# Swapping side chains on a minibinder for a rubrerythrin domain

Our target is a rubrerythrin diiron-binding domain-containing protein from Eubacteriales.

Here is its sequence: MSWSIVNFSGEEIIKLSLEMETSGKEFYEKALNYAEEIQLKEMLGYLALEEEKHLKEFKKLGERLTKEFEPNESYAGEYGDYLKSIVNNHVFNLNKVEDLVKGIKTDLDILRFALSFEKDSIMIFQEFENFVSSTGKEIIKELVNEEKGHIKKINALFLLI

And here is our starting minibinder: MLEKIKNAFKNLNVNKEEFKDVFAEIREAYMEAIKEYKESGEYTKEIKKEVYLSFIETAINAVGDEDEAYLYINDQEDLYFEFIKLLQIR

This is the structural model for those sequences.
Amino acid sequence: MSWSIVNFSGEEIIKLSLEMETSGKEFYEKALNYAEEIQLKEMLGYLALEEEKHLKEFKKLGERLTKEFEPNESYAGEYGDYLKSIVNNHVFNLNKVEDLVKGIKTDLDILRFALSFEKDSIMIFQEFENFVSSTGKEIIKELVNEEKGHIKKINALFLLI
Amino acid sequence: MLEKIKNAFKNLNVNKEEFKDVFAEIREAYMEAIKEYKESGEYTKEIKKEVYLSFIETAINAVGDEDEAYLYINDQEDLYFEFIKLLQIR
Repeated sequence: MSWSIVNFSGEEIIKLSLEMETSGKEFYEKALNYAEEIQLKEMLGYLALEEEKHLKEFKKLGERLTKEFEPNESYAGEYGDYLKSIVNNHVFNLNKVEDLVKGIKTDLDILRFALSFEKDSIMIFQEFENFVSSTGKEIIKELVNEEKGHIKKINALFLLI
Repeated sequence: MLEKIKNAFKNLNVNKEEFKDVFAEIREAYMEAIKEYKESGEYTKEIKKEVYLSFIETAINAVGDEDEAYLYINDQEDLYFEFIKLLQIR
């Protein structure tokens, strides 16, 4: 089986990452209006700010795209199509944030959706790691570590609610 | 009783593929613990928190890595949230 090399570049990784972070920020901001527990409201505000920081970091990376994200010829275009399919079919689909928010009935629903967002982000960023230079890998590893920290914070709220 | 459960799952070095079955076993053990606490009248808010913390620690010890354990737990989202609802921590 041969993998197509076509059209999965560092620019596309940055674009998909920005879309994912934008969706996460939007979800956290909108879910805040549905949260009942004060500690959950505070966490949602914090997570929205964290997503905004990630947006700024990805925009900075776009300025150094060819130096930070070098295409690797061993990562074929069929794999890139796989990644686009993952992004399009996961909870990070921008057209579905409104629907997710309207489905919120309890604070537990918010926590469940938040964990899904953070898990999907980690999964996708770990796949993106395969497409980038060693410098890009380090940047993505740091983002993954931050998302893992978010998962721990979200789980800690089960002690309170 | 919680210490016995933790010791039963210690040092298994469970990988991602093995975790589904082990997590189901862990969940079942803690469901039985909750049942016993409820029947004895000891299922207080403090005990709910201890059960949750013990449950998480048991999963971490079974995997051998905290970050990976949390990711594996999240892969078992339905089982995890069914347990959280049973626990009634809130």

Every structure and every shift in binding we discuss is a computed prediction, unchecked by experiment.

## Y70L

We begin on the binder's helix 4, where Tyr70 lies against the target's Ile151, Lys152 and Asn155, and we swap it for leucine. Compared with the starting design, this mutant is probably a far weaker binder. It has no reliable modelled pose, which suggests that leucine cannot replace the ring's broad, flat surface.

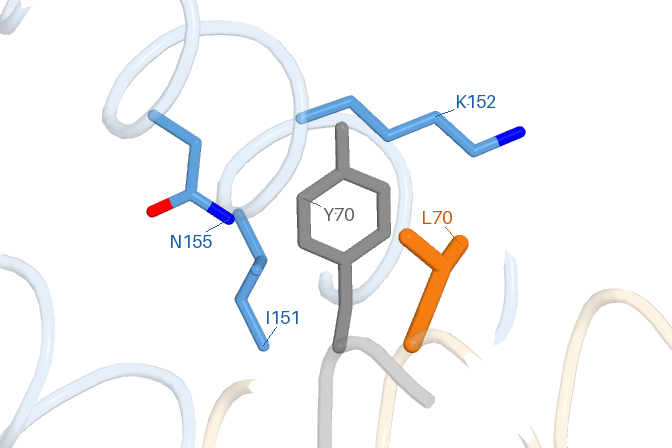
Y70L beside target Ile151, Lys152 and Asn155, with the old side chain gray, the new one orange and target residues blue. Throughout, dashed lines are the polar contacts of just the one model drawn; the description keeps to bonds found in a majority of the models.

## Y80H and F81Q

Now two swaps on helix 5. The binder's Tyr80 hydrogen-bonds to target Asn155 and touches Phe158, while Phe81 rests on the target's Arg112, Leu115 and Phe158. Here Y80H and F81Q sharply lower predicted binding. No convincing complex emerges. Smaller, more polar groups may suit this largely greasy patch poorly, though we cannot separate the swaps.

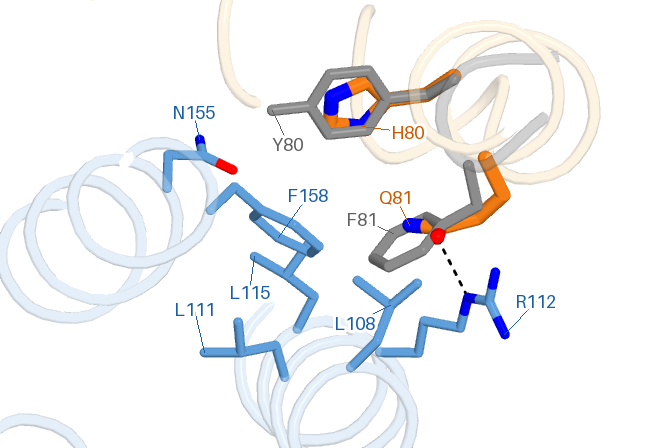
Y80H and F81Q with target Leu108, Leu111, Arg112, Leu115, Asn155 and Phe158.

## E77D

Glu77, in a binder loop, packs and forms a salt bridge with target Arg112, and hydrogen-bonds to Ser116. We shorten it to aspartate. This mutant is a keeper, predicted to bind better, and it becomes our working design. Asp77 retains only the salt bridge, so the contacts don't explain the gain. Perhaps a shorter side chain gives up less freedom on binding.

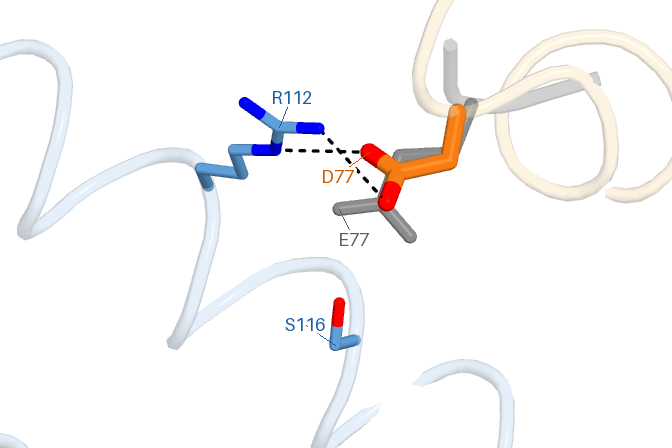
E77D with target Arg112 and Ser116.

## L53D

On helix 3, the binder's Leu53 touches target Leu159, and we put in aspartate. Against the working design, this mutant is probably much weaker. Asp53 finds no lasting partner, and the binder's Tyr52 loses its contact with target Phe158. A carboxylate is a poor match for leucine, and in this setting the swap may unsettle the neighbouring packing.

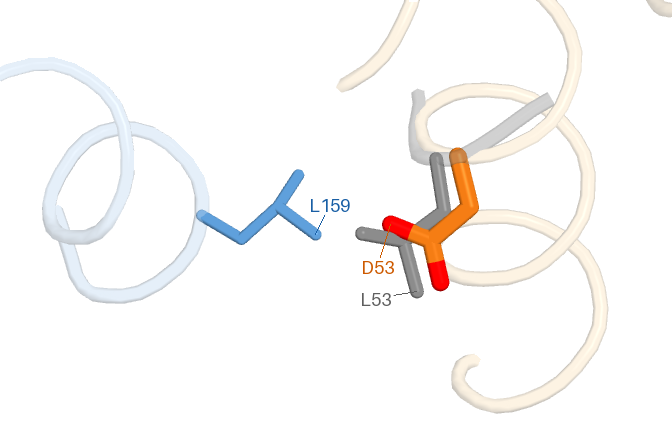
L53D with target Leu159.

## D67F

Back on helix 4, the binder's Asp67 sits against target Lys148 and forms a salt bridge with Lys152. We try phenylalanine. Here the swap lowers expected binding a great deal, and the pose becomes uncertain. Lost charge and added bulk could both be responsible.

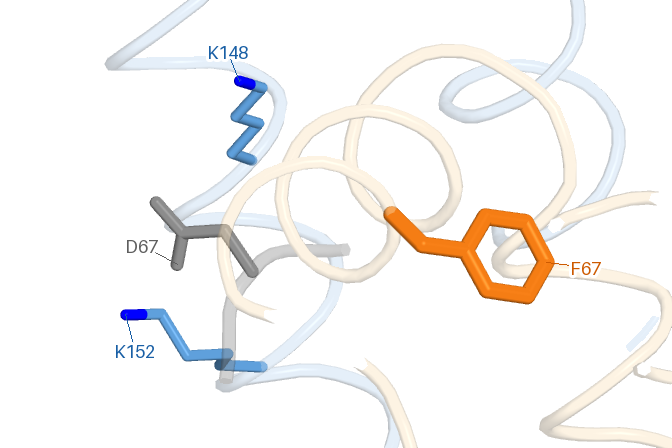
D67F, laid onto the earlier design's pose, with target Lys148 and Lys152.

## D67Q

We take the same aspartate, beside the same target lysines, and try glutamine, which is polar but neutral. We drop this mutant, as it is predicted to bind far worse. Again there is no dependable pose. Both replacements remove the negative charge, so that is the likeliest common cause.

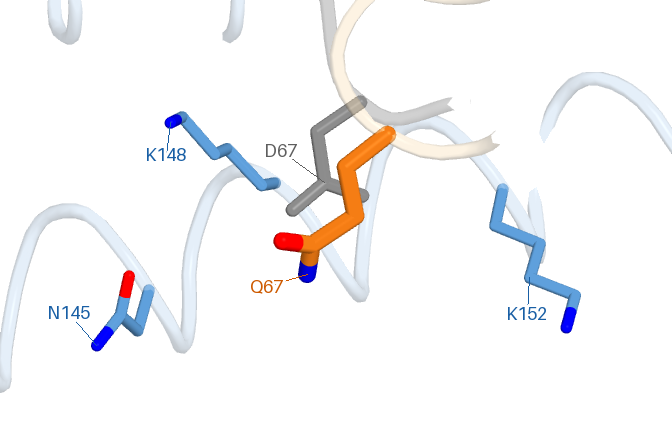
D67Q with target Asn145, Lys148 and Lys152.

## I84V

The binder's Ile84, on helix 5, leans on target Phe158. Valine trims it by one carbon. Relative to the working design, this is probably the weaker binder, though the drop is less severe than the others so far. Val84 still reaches Phe158, but presumably covers the ring less fully.

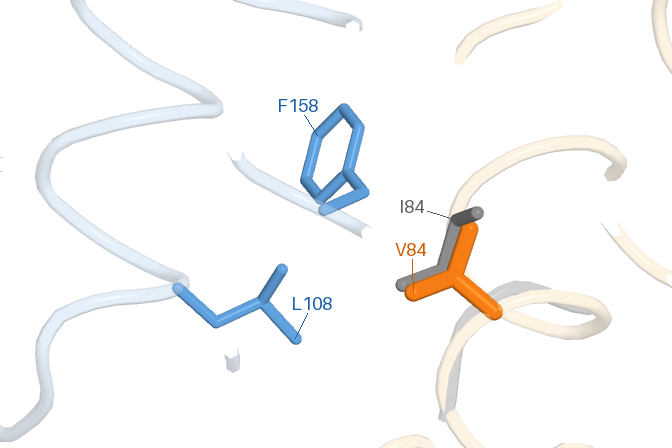
I84V with target Leu108 and Phe158.

## L71E

Leu71, on the binder's helix 4, meets target Ile122, and we swap in glutamate. Here computed binding falls steeply. With no trustworthy pose, we can only infer that pressing a charge against isoleucine is costly.

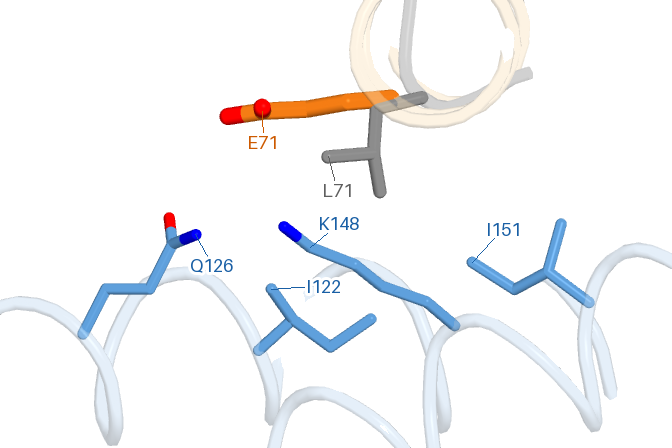
L71E, laid onto the earlier design's pose, with target Ile122, Gln126, Lys148 and Ile151.

## Y52W and D78N

The binder's Tyr52, on helix 3, hydrogen-bonds to the backbone of target Asn155 and packs against Phe158 and Leu159. Asp78, on helix 5, pairs with target Arg112. We make them tryptophan and asparagine. This mutant goes too, with far worse predicted binding.

Trp52 touches the same residues without the hydrogen bond, Asn78 trades the salt bridge for a hydrogen bond, and the binder's Phe81 loses a contact with target Leu108. The bigger ring, the missing charge or both could be at fault.

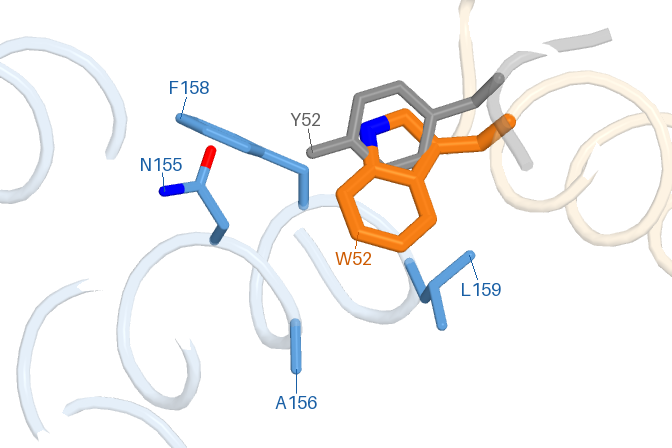
Y52W with target Asn155, Ala156, Phe158 and Leu159.

## D75M

In the working design, Asp75 on helix 4 forms a salt bridge with target Lys119. We replace it with methionine. This mutant is probably the stronger binder, and we carry it forward along with E77D.

Met75 packs against Lys119, and the binder's Tyr80 gains packing on target Asn155. Remember that lysine has a long hydrocarbon stem. Covering it may be worth more than a salt bridge that competes with water.

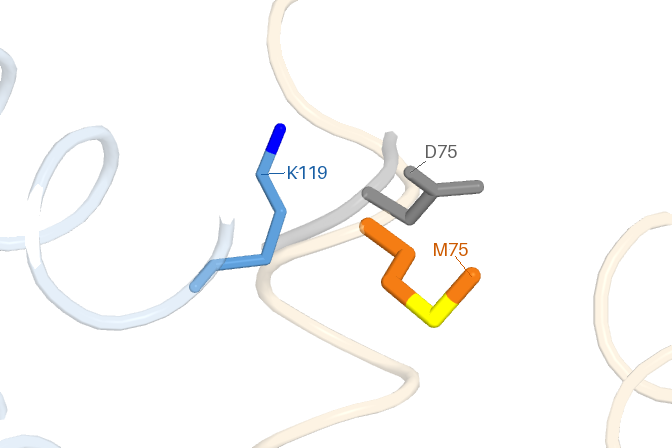
D75M with target Lys119.

## L71I and F81V

The binder's Leu71 contacts target Ile122, and Phe81 now spans the target's Leu108, Arg112, Leu115 and Phe158. We substitute isoleucine and valine. Here the pair greatly lowers predicted binding and leaves the pose unresolved. Both newcomers are hydrophobic, so size and shape seem to matter too. Both also branch near the backbone, which helices tend to dislike, and we cannot single out either.

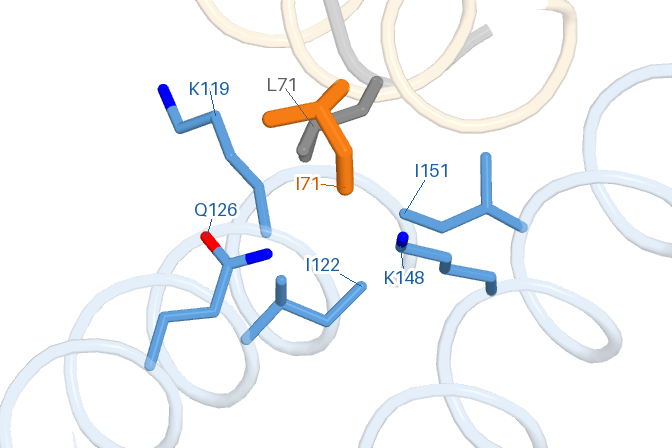
L71I with target Lys119, Ile122, Gln126, Lys148 and Ile151.

## Y52M and N74L

The binder's Tyr52 hydrogen-bonds with target Asn155 and rests on Phe158 and Leu159, while Asn74, on helix 4, touches target Leu115 and Lys119. We try methionine and leucine. This is one to discard, as it is expected to bind much worse. No clear pose appears. Position 52 may miss its ring, or leucine may crowd position 74.

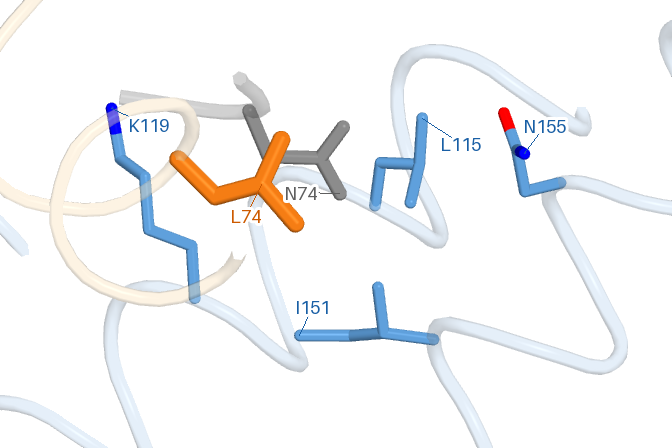
N74L with target Leu115, Lys119, Ile151 and Asn155.

## E68K

Glu68, on the binder's helix 4, makes a salt bridge with target Lys148. We reverse its charge with lysine. Versus the working design, this mutant is probably far weaker. It has no credible pose, plausibly because attraction has turned into repulsion.

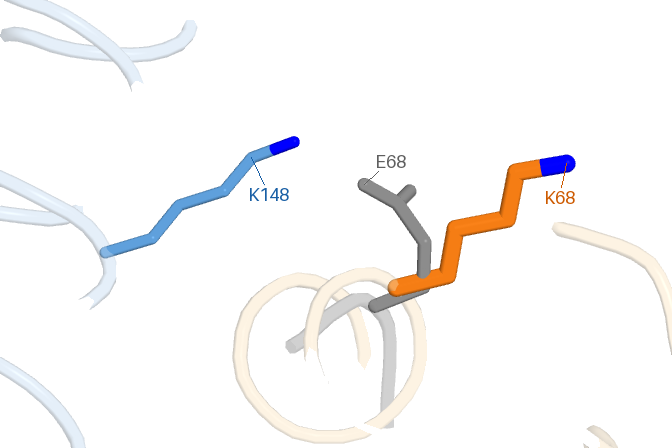
E68K, laid onto the earlier design's pose, with target Lys148.

## Y52F and N74A

We return to the binder's Tyr52, by target Asn155, Phe158 and Leu159, and Asn74, by target Leu115 and Lys119. This time they become phenylalanine and alanine. Here the swaps raise predicted binding, and both join the working design.

Phe52 gives up the hydrogen bonds but stays on Phe158 and Leu159, and Ala74 keeps asparagine's partners. Elsewhere in the binder, Tyr80 gains target Leu115, Glu66 loses its salt bridge to Lys152, and Lys85 no longer sits near the like-charged Arg112. Retaining a similar ring at 52 while making room at 74 may let the helices settle better, but the credit belongs to the pair.

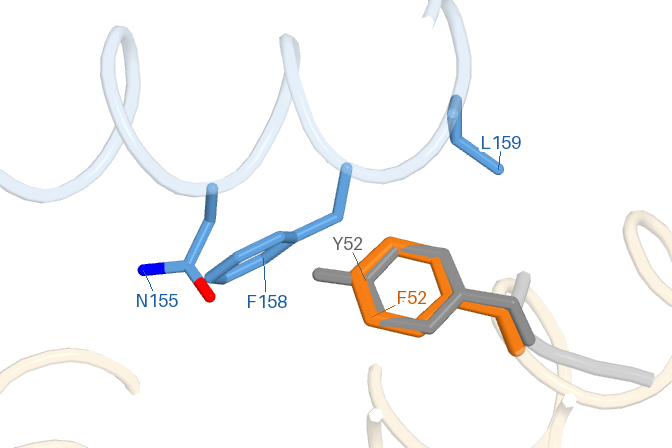
Y52F with target Asn155, Phe158 and Leu159.

## L53D in a new background

The binder's Leu53 still touches target Leu159, and we try aspartate again. The prediction is no real gain and no real loss, so the working design keeps leucine.

Asp53 again lacks a stable partner, and Phe52 loses target Phe158, but the binder's Gln88 gains a hydrogen bond to the Phe158 backbone. That may compensate. The cost of a swap seems to depend on the surrounding design.

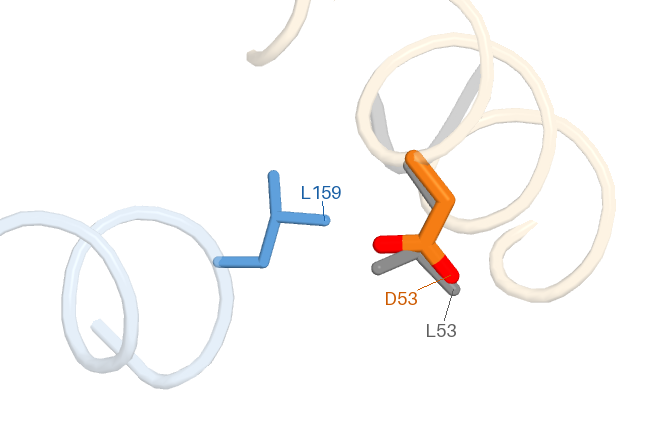
L53D with target Leu159.

## What this target wants

Our best design carries Y52F, N74A, D75M and E77D. It is predicted to bind far better than the start, with a confidently modelled interface in which Met75 also reaches target Met123 and Asp77 now pairs with Lys119.

Here is its sequence: MLEKIKNAFKNLNVNKEEFKDVFAEIREAYMEAIKEYKESGEYTKEIKKEVFLSFIETAINAVGDEDEAYLYIAMQDDLYFEFIKLLQIR

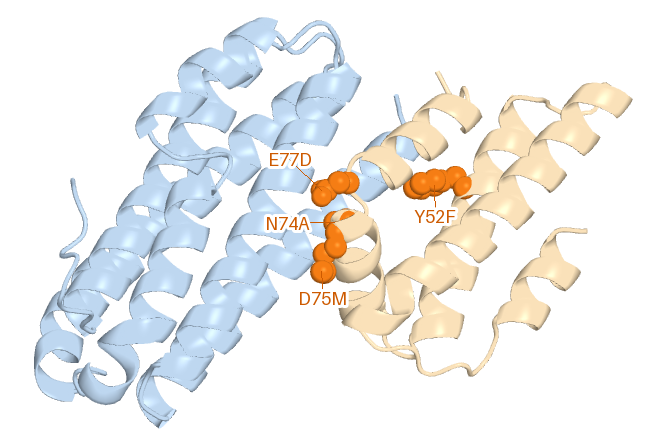
The final complex, with the target pale blue, the binder pale orange and side chains that differ from the start as orange spheres.

The predictions favor broad rings along the target's helices: binder Tyr70 against Ile151, Lys152 and Asn155, and Tyr80 and Phe81 around Leu115 and Phe158, although those two were only changed in double mutants. They favor binder Leu71 on target Ile122, and isoleucine over valine at 84. Phenylalanine at 52 and alanine at 74 do well together.

For charge, they favor acids at binder positions 67 and 68, facing target Lys152 and Lys148, and the shorter acid at 77. At 75, however, they prefer methionine packed along target Lys119 to a salt bridge.

They argue against shrinking the rings, neutralizing 67, reversing the charge at 68, or placing an acid at 71. At 53, leucine remains the safer choice, since aspartate is tolerated in only one of the two backgrounds.